Designing a minibinder for a putative nickel-responsive regulator

An exposed strand offers backbone groups that need hydrogen-bond partners, while the helices beside it mix greasy, polar and acidic side chains. A binder has to suit both surfaces at once. This is the problem posed by a site on the putative nickel-responsive regulator from a Candidatus Bathyarchaeota archaeon.

The target sequence, which may be one domain of the protein: MVSKIIRTSITLPKDLIKELDKFVYSIKSDRSKIIQQAIRNFLSTPHEEEDKVAGSLIVVYNHDEHGLEEELTDIQHKFINLIVSNTHIHLDEYKCMLTIFVRGEFRNIRNMINKIIGKRGVLMVKESLVKI

The starting binder, 78 residues long: NIPTNVIELRRYLAKFVEKEMKRKDKKERKRRIRRLLERFQNANYGDMTVTATMTKDGYAIITVTAKGKTSTYIRFVQ

The two are predicted to dock like this:
Amino acid sequence: MVSKIIRTSITLPKDLIKELDKFVYSIKSDRSKIIQQAIRNFLSTPHEEEDKVAGSLIVVYNHDEHGLEEELTDIQHKFINLIVSNTHIHLDEYKCMLTIFVRGEFRNIRNMINKIIGKRGVLMVKESLVKI
Amino acid sequence: NIPTNVIELRRYLAKFVEKEMKRKDKKERKRRIRRLLERFQNANYGDMTVTATMTKDGYAIITVTAKGKTSTYIRFVQ
């Protein structure tokens, strides 16, 4: 689980170290652990088109937009191989939230996201993807 | 035509619930939706499995599953 530890030194802006130490103290952790987690989180971010990724997409849309739900369904059908599951929630009289759990190549997931973002009536798309 | 995948079937079933939600009588629409969910639960969908329930807190939940994929609809109906 834990690899051999190598000691090293880094230089950070004074205000950044101050913010880090305040957070570390608040959760009863240590500086090294939080820095390791930050680095791992950064490195887990997809960068290459062929990266295998998993995660979620959150799509908020106006369900009264004519034809939009059918278009979103058609997009999901086109990319069905990327979709593990989805959940549709009615938020209020006008808005729905569609959460799509995805797994596949970053290139293909990005293409699906771009098609969704481009639809009239889509109000927001948030994504949380990690390399796997 | 009959829906052929979990997403299309879930959307198809959800349309019936949304139609009843247009009723102004909250007690009547909840009763009708409860009956819809029972019919959905008892129907045959070939290789797709549907669960359709209403929670004590007033949520209608429709889940469609096939071939390792799942599509879910959640709607507050009170």

The binder lays its third strand along the target's strand and rests its first helix against the helical surface. Every structure here is computed, and every binding outcome is inferred from those models without any measurement. Residues belong to the binder unless marked as the target's, and each design is compared with the parent sequence, meaning the best one so far.

1. What does K69I do to a third-strand lysine that leans on target I80 and hydrogen-bonds to the backbone of target I80 and I83? The design scores level with the parent sequence. Isoleucine keeps the packing without the hydrogen bonds, which suggests that they are dispensable.

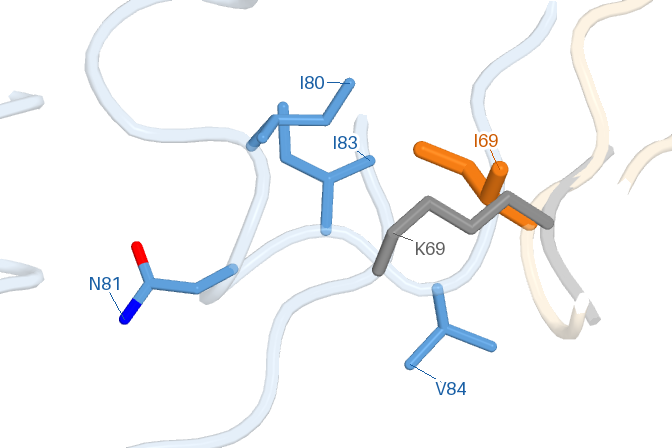
K69I beside target I80 and I83, with the old side chain gray, the new one orange and target residues blue. Throughout, dashed lines are the polar contacts of just the one model drawn; the description keeps to bonds found in a majority of the models.

2. In the first helix, R11 lies against target E69, E70 and T73, while F40 and Q41 in the second make no lasting contact. What comes of R11H, F40I and Q41N together? Predicted binding is about the same. Histidine still meets target E69 and T73, and K15 gains a salt bridge to target E70, perhaps an even trade.

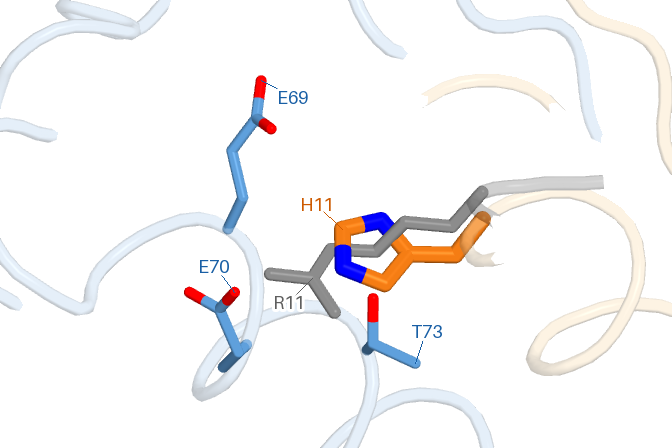
R11H with target E69, E70 and T73.

3. How do I2P, E18D and Q78N fare, when only the first helix's E18 touches the target, packing and hydrogen-bonding with its H90? The design is predicted to bind better and becomes the parent sequence. The shorter aspartate keeps the hydrogen bond but sits near the like charge of target E69. These contacts do not explain the gain, and either loop mutation could contribute.

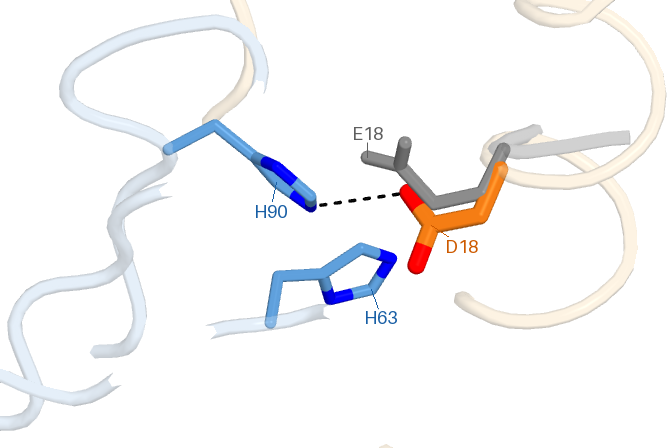
E18D with target H63 and H90.

4. I7, in the first helix, nestles among target Q76, I80 and I83. What follows from I7E? It is predicted to bind far worse, and no reliable binding arrangement emerges. A charged carboxylate is probably costly to bury against two isoleucines.

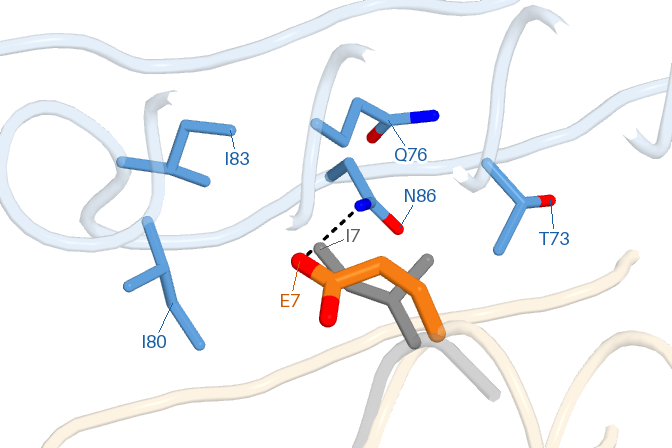
I7E with target Q76, I80 and I83.

5. What about I7M, K69E and T70S, where I7 and K69 both meet target I80 and I83, and T70 pairs its backbone with target V84 and N86? The design scores far below the parent sequence and cannot be placed with confidence. Methionine may fit poorly, or glutamate may repel the backbone oxygens that lysine bonded, but the effects cannot be separated.

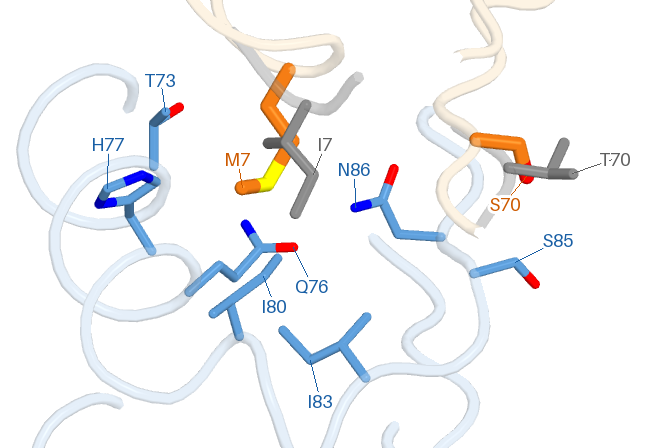
I7M and T70S with target I80, I83, S85 and N86.

6. How does E8S affect a first-helix position that hydrogen-bonds to target H77? Predicted binding hardly changes. Serine only grazes target T73, so the glutamate's bond seems to add little here.

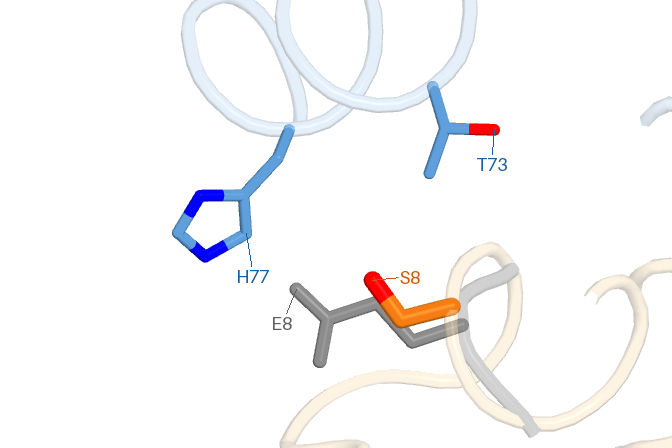
E8S with target T73 and H77.

7. S71, on the third strand, hydrogen-bonds to target N86. What happens with S71M? It scores about even with the parent sequence. Methionine spreads over target I83, S85 and N86. N5, I7 and R10 also gain contacts, while E8 loses its bond to target H77, so gains and losses may cancel.

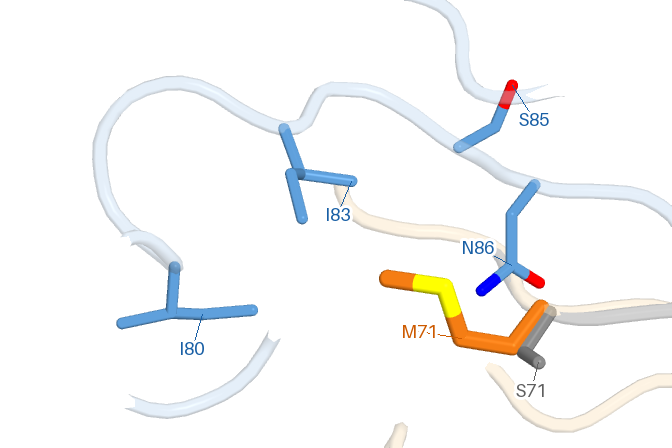
S71M with target I83, S85 and N86.

8. What does R11H do alone, replacing the arginine that lies across target E69, E70 and T73? It is predicted to boost binding and is carried forward. Histidine rests on target E69 and T73, and E8 now packs against target H77. The compact ring may seat the helix better. In design 2, the accompanying mutations or the different parent sequence may have hidden this benefit.

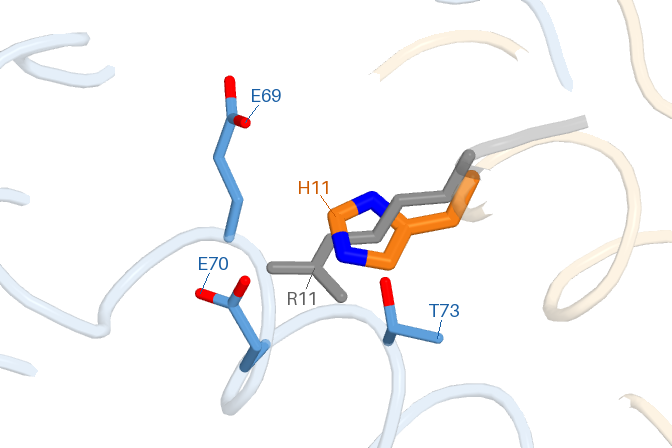
R11H beside target E69, E70 and T73.

9. R10 rests on target H88, D18 hydrogen-bonds to target H90, and I74 pairs its backbone with target H88. Where do R10E, D18A and I74L lead? The design is predicted to bind far worse. Leucine adds a backbone bond to target H90 and packing on target I89, but E10 hardly reaches target H88, and both A18 and Y73 lose target H90. Losses around these histidines may outweigh the extra strand contacts.

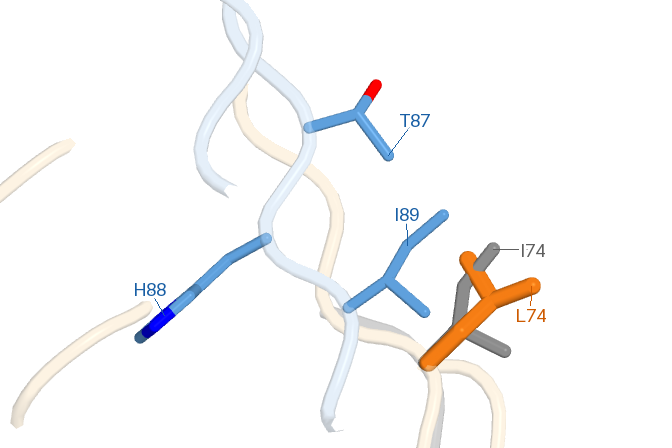
I74L with target T87, H88 and I89.

10. What if R10I and D18P replace those same histidine partners, while K69R changes the lysine bonded to target I80 and I83? The design scores far below the parent sequence. Arginine preserves the lysine's contacts, but I10 loses the target and P18 only brushes target H90. Despite some new contacts elsewhere, I7 and E8 lose packing. Proline may also distort the first helix.

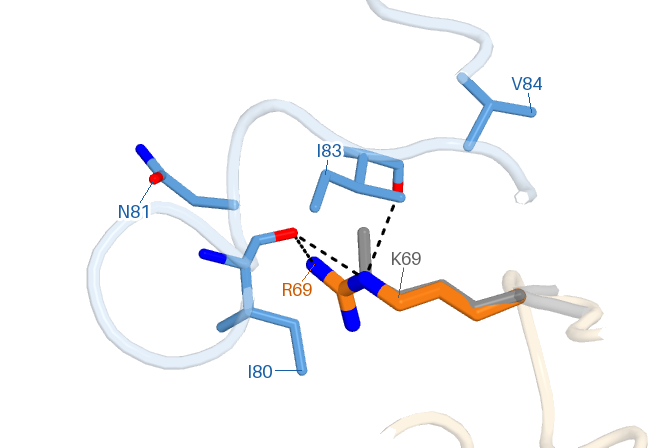
K69R with target I80 and I83.

11. Loop residue N5 hydrogen-bonds to target H77, I7 sits against target Q76, I80 and I83, and R75 lies on target H90. What results from N5K, I7K and R75Y? Together they are predicted to diminish binding greatly. Y75 still meets target H90, but the binder shifts: K5 makes no lasting contact, while K7 and R10 form salt bridges with target E70 and E69, respectively. Lysine at position 7 plausibly abandons the greasy patch for an acid.

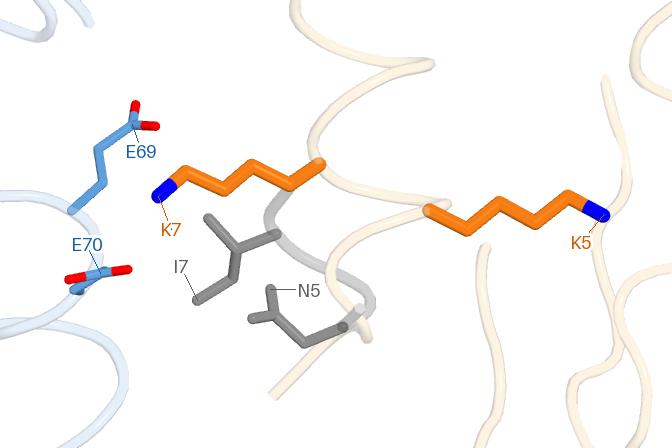
I7K and N5K with target E69 and E70, the old binder laid onto the new pose.

12. How do G68N, Y73R and R75K fare, given that loop residue G68 skims target V84, Y73 covers target H88 and H90, and R75 also meets that H90? The design is predicted to bind far worse, with no dependable pose. Removing two flat groups from the histidines could be responsible, as could losing a flexible loop glycine.

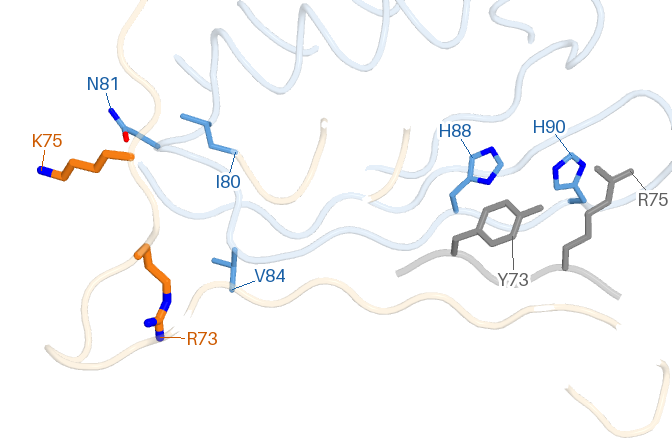
Y73R and R75K with target H88 and H90, the variant laid onto the earlier design's pose.

13. What does R75Y do by itself, where the third strand's arginine lies on target H90? It scores far below the parent sequence. Tyrosine still packs there, and I74 gains contact with target T87, so the contacts leave the drop unexplained.

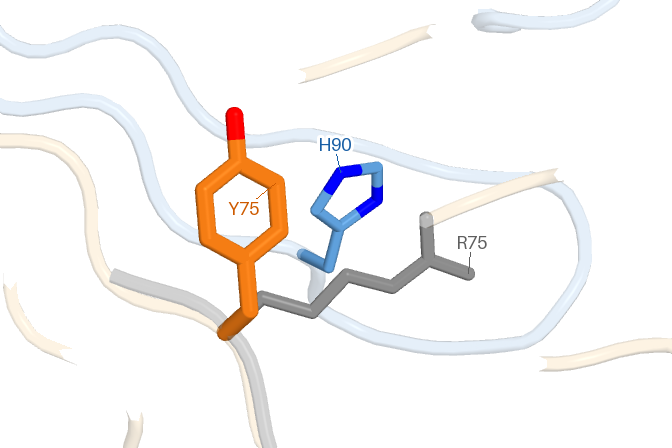
R75Y with target H90.

14. V6 and Y12 in the first helix and R23 in a loop have no steady target partners. What is the effect of V6P, Y12E and R23I? The design scores above the parent sequence and replaces it. The new residues also stay off the target, but I7 gains packing on target N86. The benefit may be indirect, since proline often suits the start of a helix, though no single mutation can take the credit.

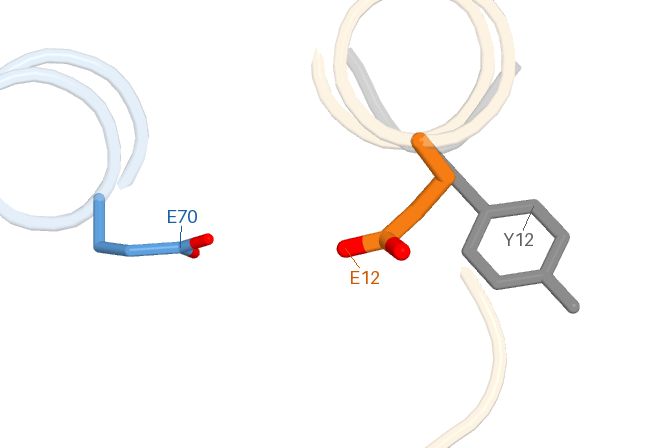
Y12E with target E70.

15. R10 now just brushes target N86 and H88, A14 in the same helix has no lasting contact, and R75 rests on target H90. What do R10Q, A14S and R75Y bring? The design is predicted to bind worse. Q10 and S14 stay clear of the target and Y75 keeps the packing, but E8 loses target T73 and D18 loses its bond to target H90. Both losses may contribute.

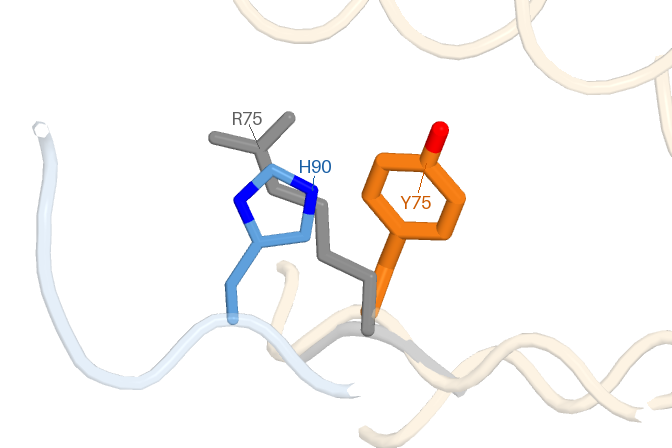
R75Y beside target H90.

16. And R75Y alone in this parent sequence, again replacing the arginine on target H90? It is predicted to diminish binding, although tyrosine maintains the contact. This mutation could therefore account for the previous result. Arginine's charge or shape apparently supplies something that an aromatic ring does not.

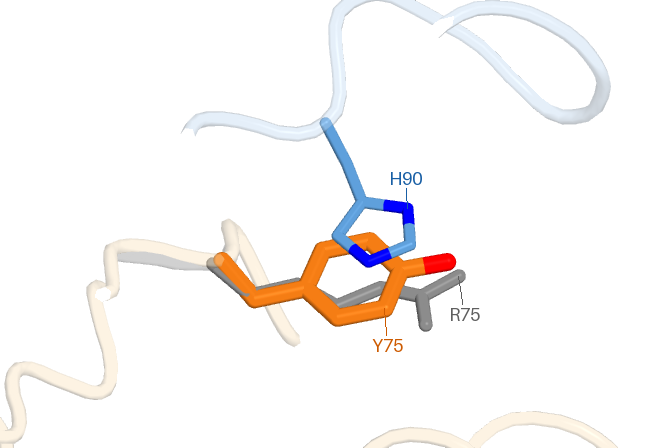
The R75Y mutation with target H90.

17. In the first helix, K15 forms a salt bridge with target E70. What does K15R change? The design scores about level with the parent sequence. Arginine keeps the bridge, although H11 loses a hydrogen bond it has been making to target E70. Either positive side chain seems to serve.

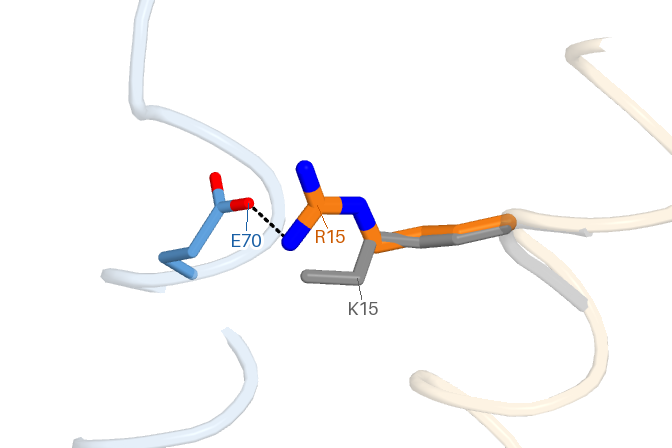
K15R with target E70.

18. D18 hydrogen-bonds to target H90 while sitting near the negative charge of target E69. How does D18H compare? It is predicted to bind worse. Histidine removes the like-charge pairing but loses the bond and only grazes target H63, while R10 settles onto target H88. The bond seems to be worth more than the repulsion costs.

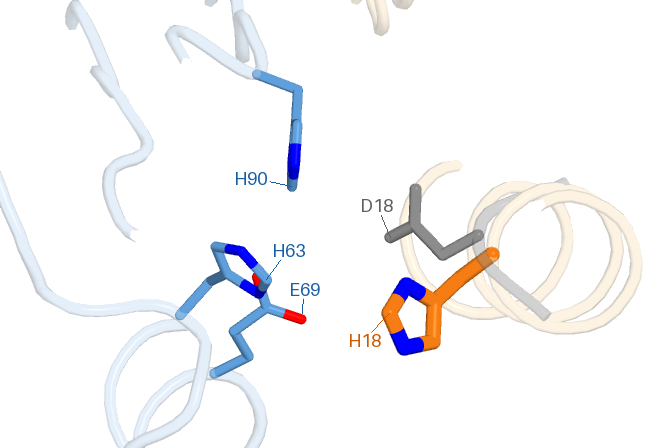
D18H with target H63, E69 and H90.

19. What happens with T4H, R10G and D18T, where loop residue T4 skims target H77, R10 brushes target N86 and H88, and D18 bonds to target H90? The design scores far below the parent sequence. None of the new residues holds a contact, and E8 slips off target T73. Losing the aspartate's bond and loosening the helix with glycine are both plausible causes.

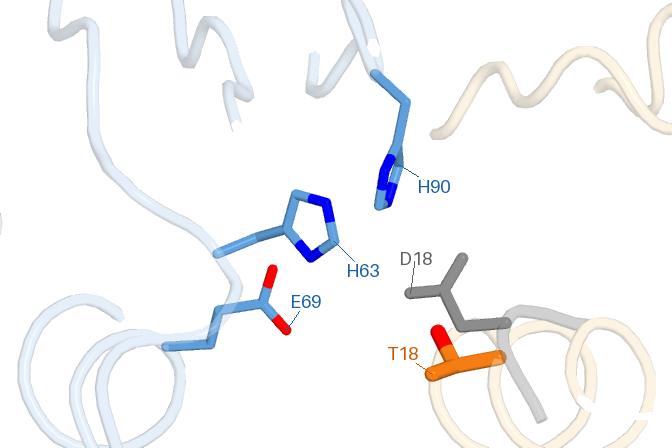
D18T with target H63, E69 and H90.

The best overall is design 14, which carries I2P, V6P, R11H, Y12E, E18D, R23I and Q78N. It is predicted to bind far better than the starting binder, and its interface is modelled with confidence.

Its sequence: NPPTNPIELRHELAKFVDKEMKIKDKKERKRRIRRLLERFQNANYGDMTVTATMTKDGYAIITVTAKGKTSTYIRFVN

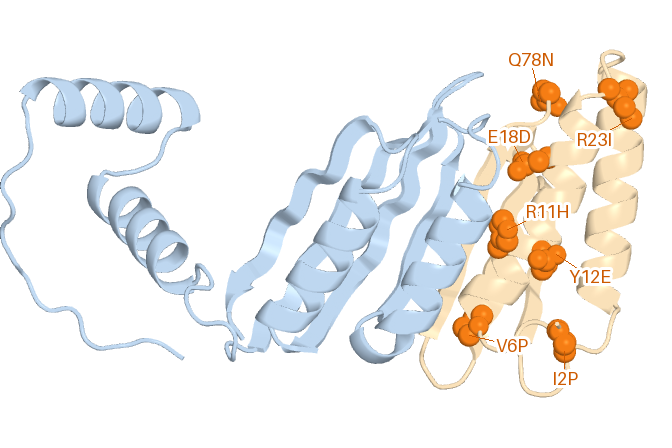
The final complex, with the target pale blue, the binder pale orange and side chains that differ from the start as orange spheres.

The predictions favor a binder whose T70, T72 and I74 pair their backbones with target V84, N86 and H88, with a helix alongside placing isoleucine at position 7 against target I80 and I83. Around target H90, they favor a hydrogen-bonding acid at position 18 and arginine at 75, with less direct support for tyrosine at 73. Facing target E69 and E70, they prefer histidine at 11 and accept lysine or arginine at 15.

Positions 8, 69 and 71 each tolerate a mutation that gives up side-chain hydrogen bonding. The predictions argue against a charge at position 7, tyrosine at 75 and loss of the acid at 18, even when new contacts appear elsewhere.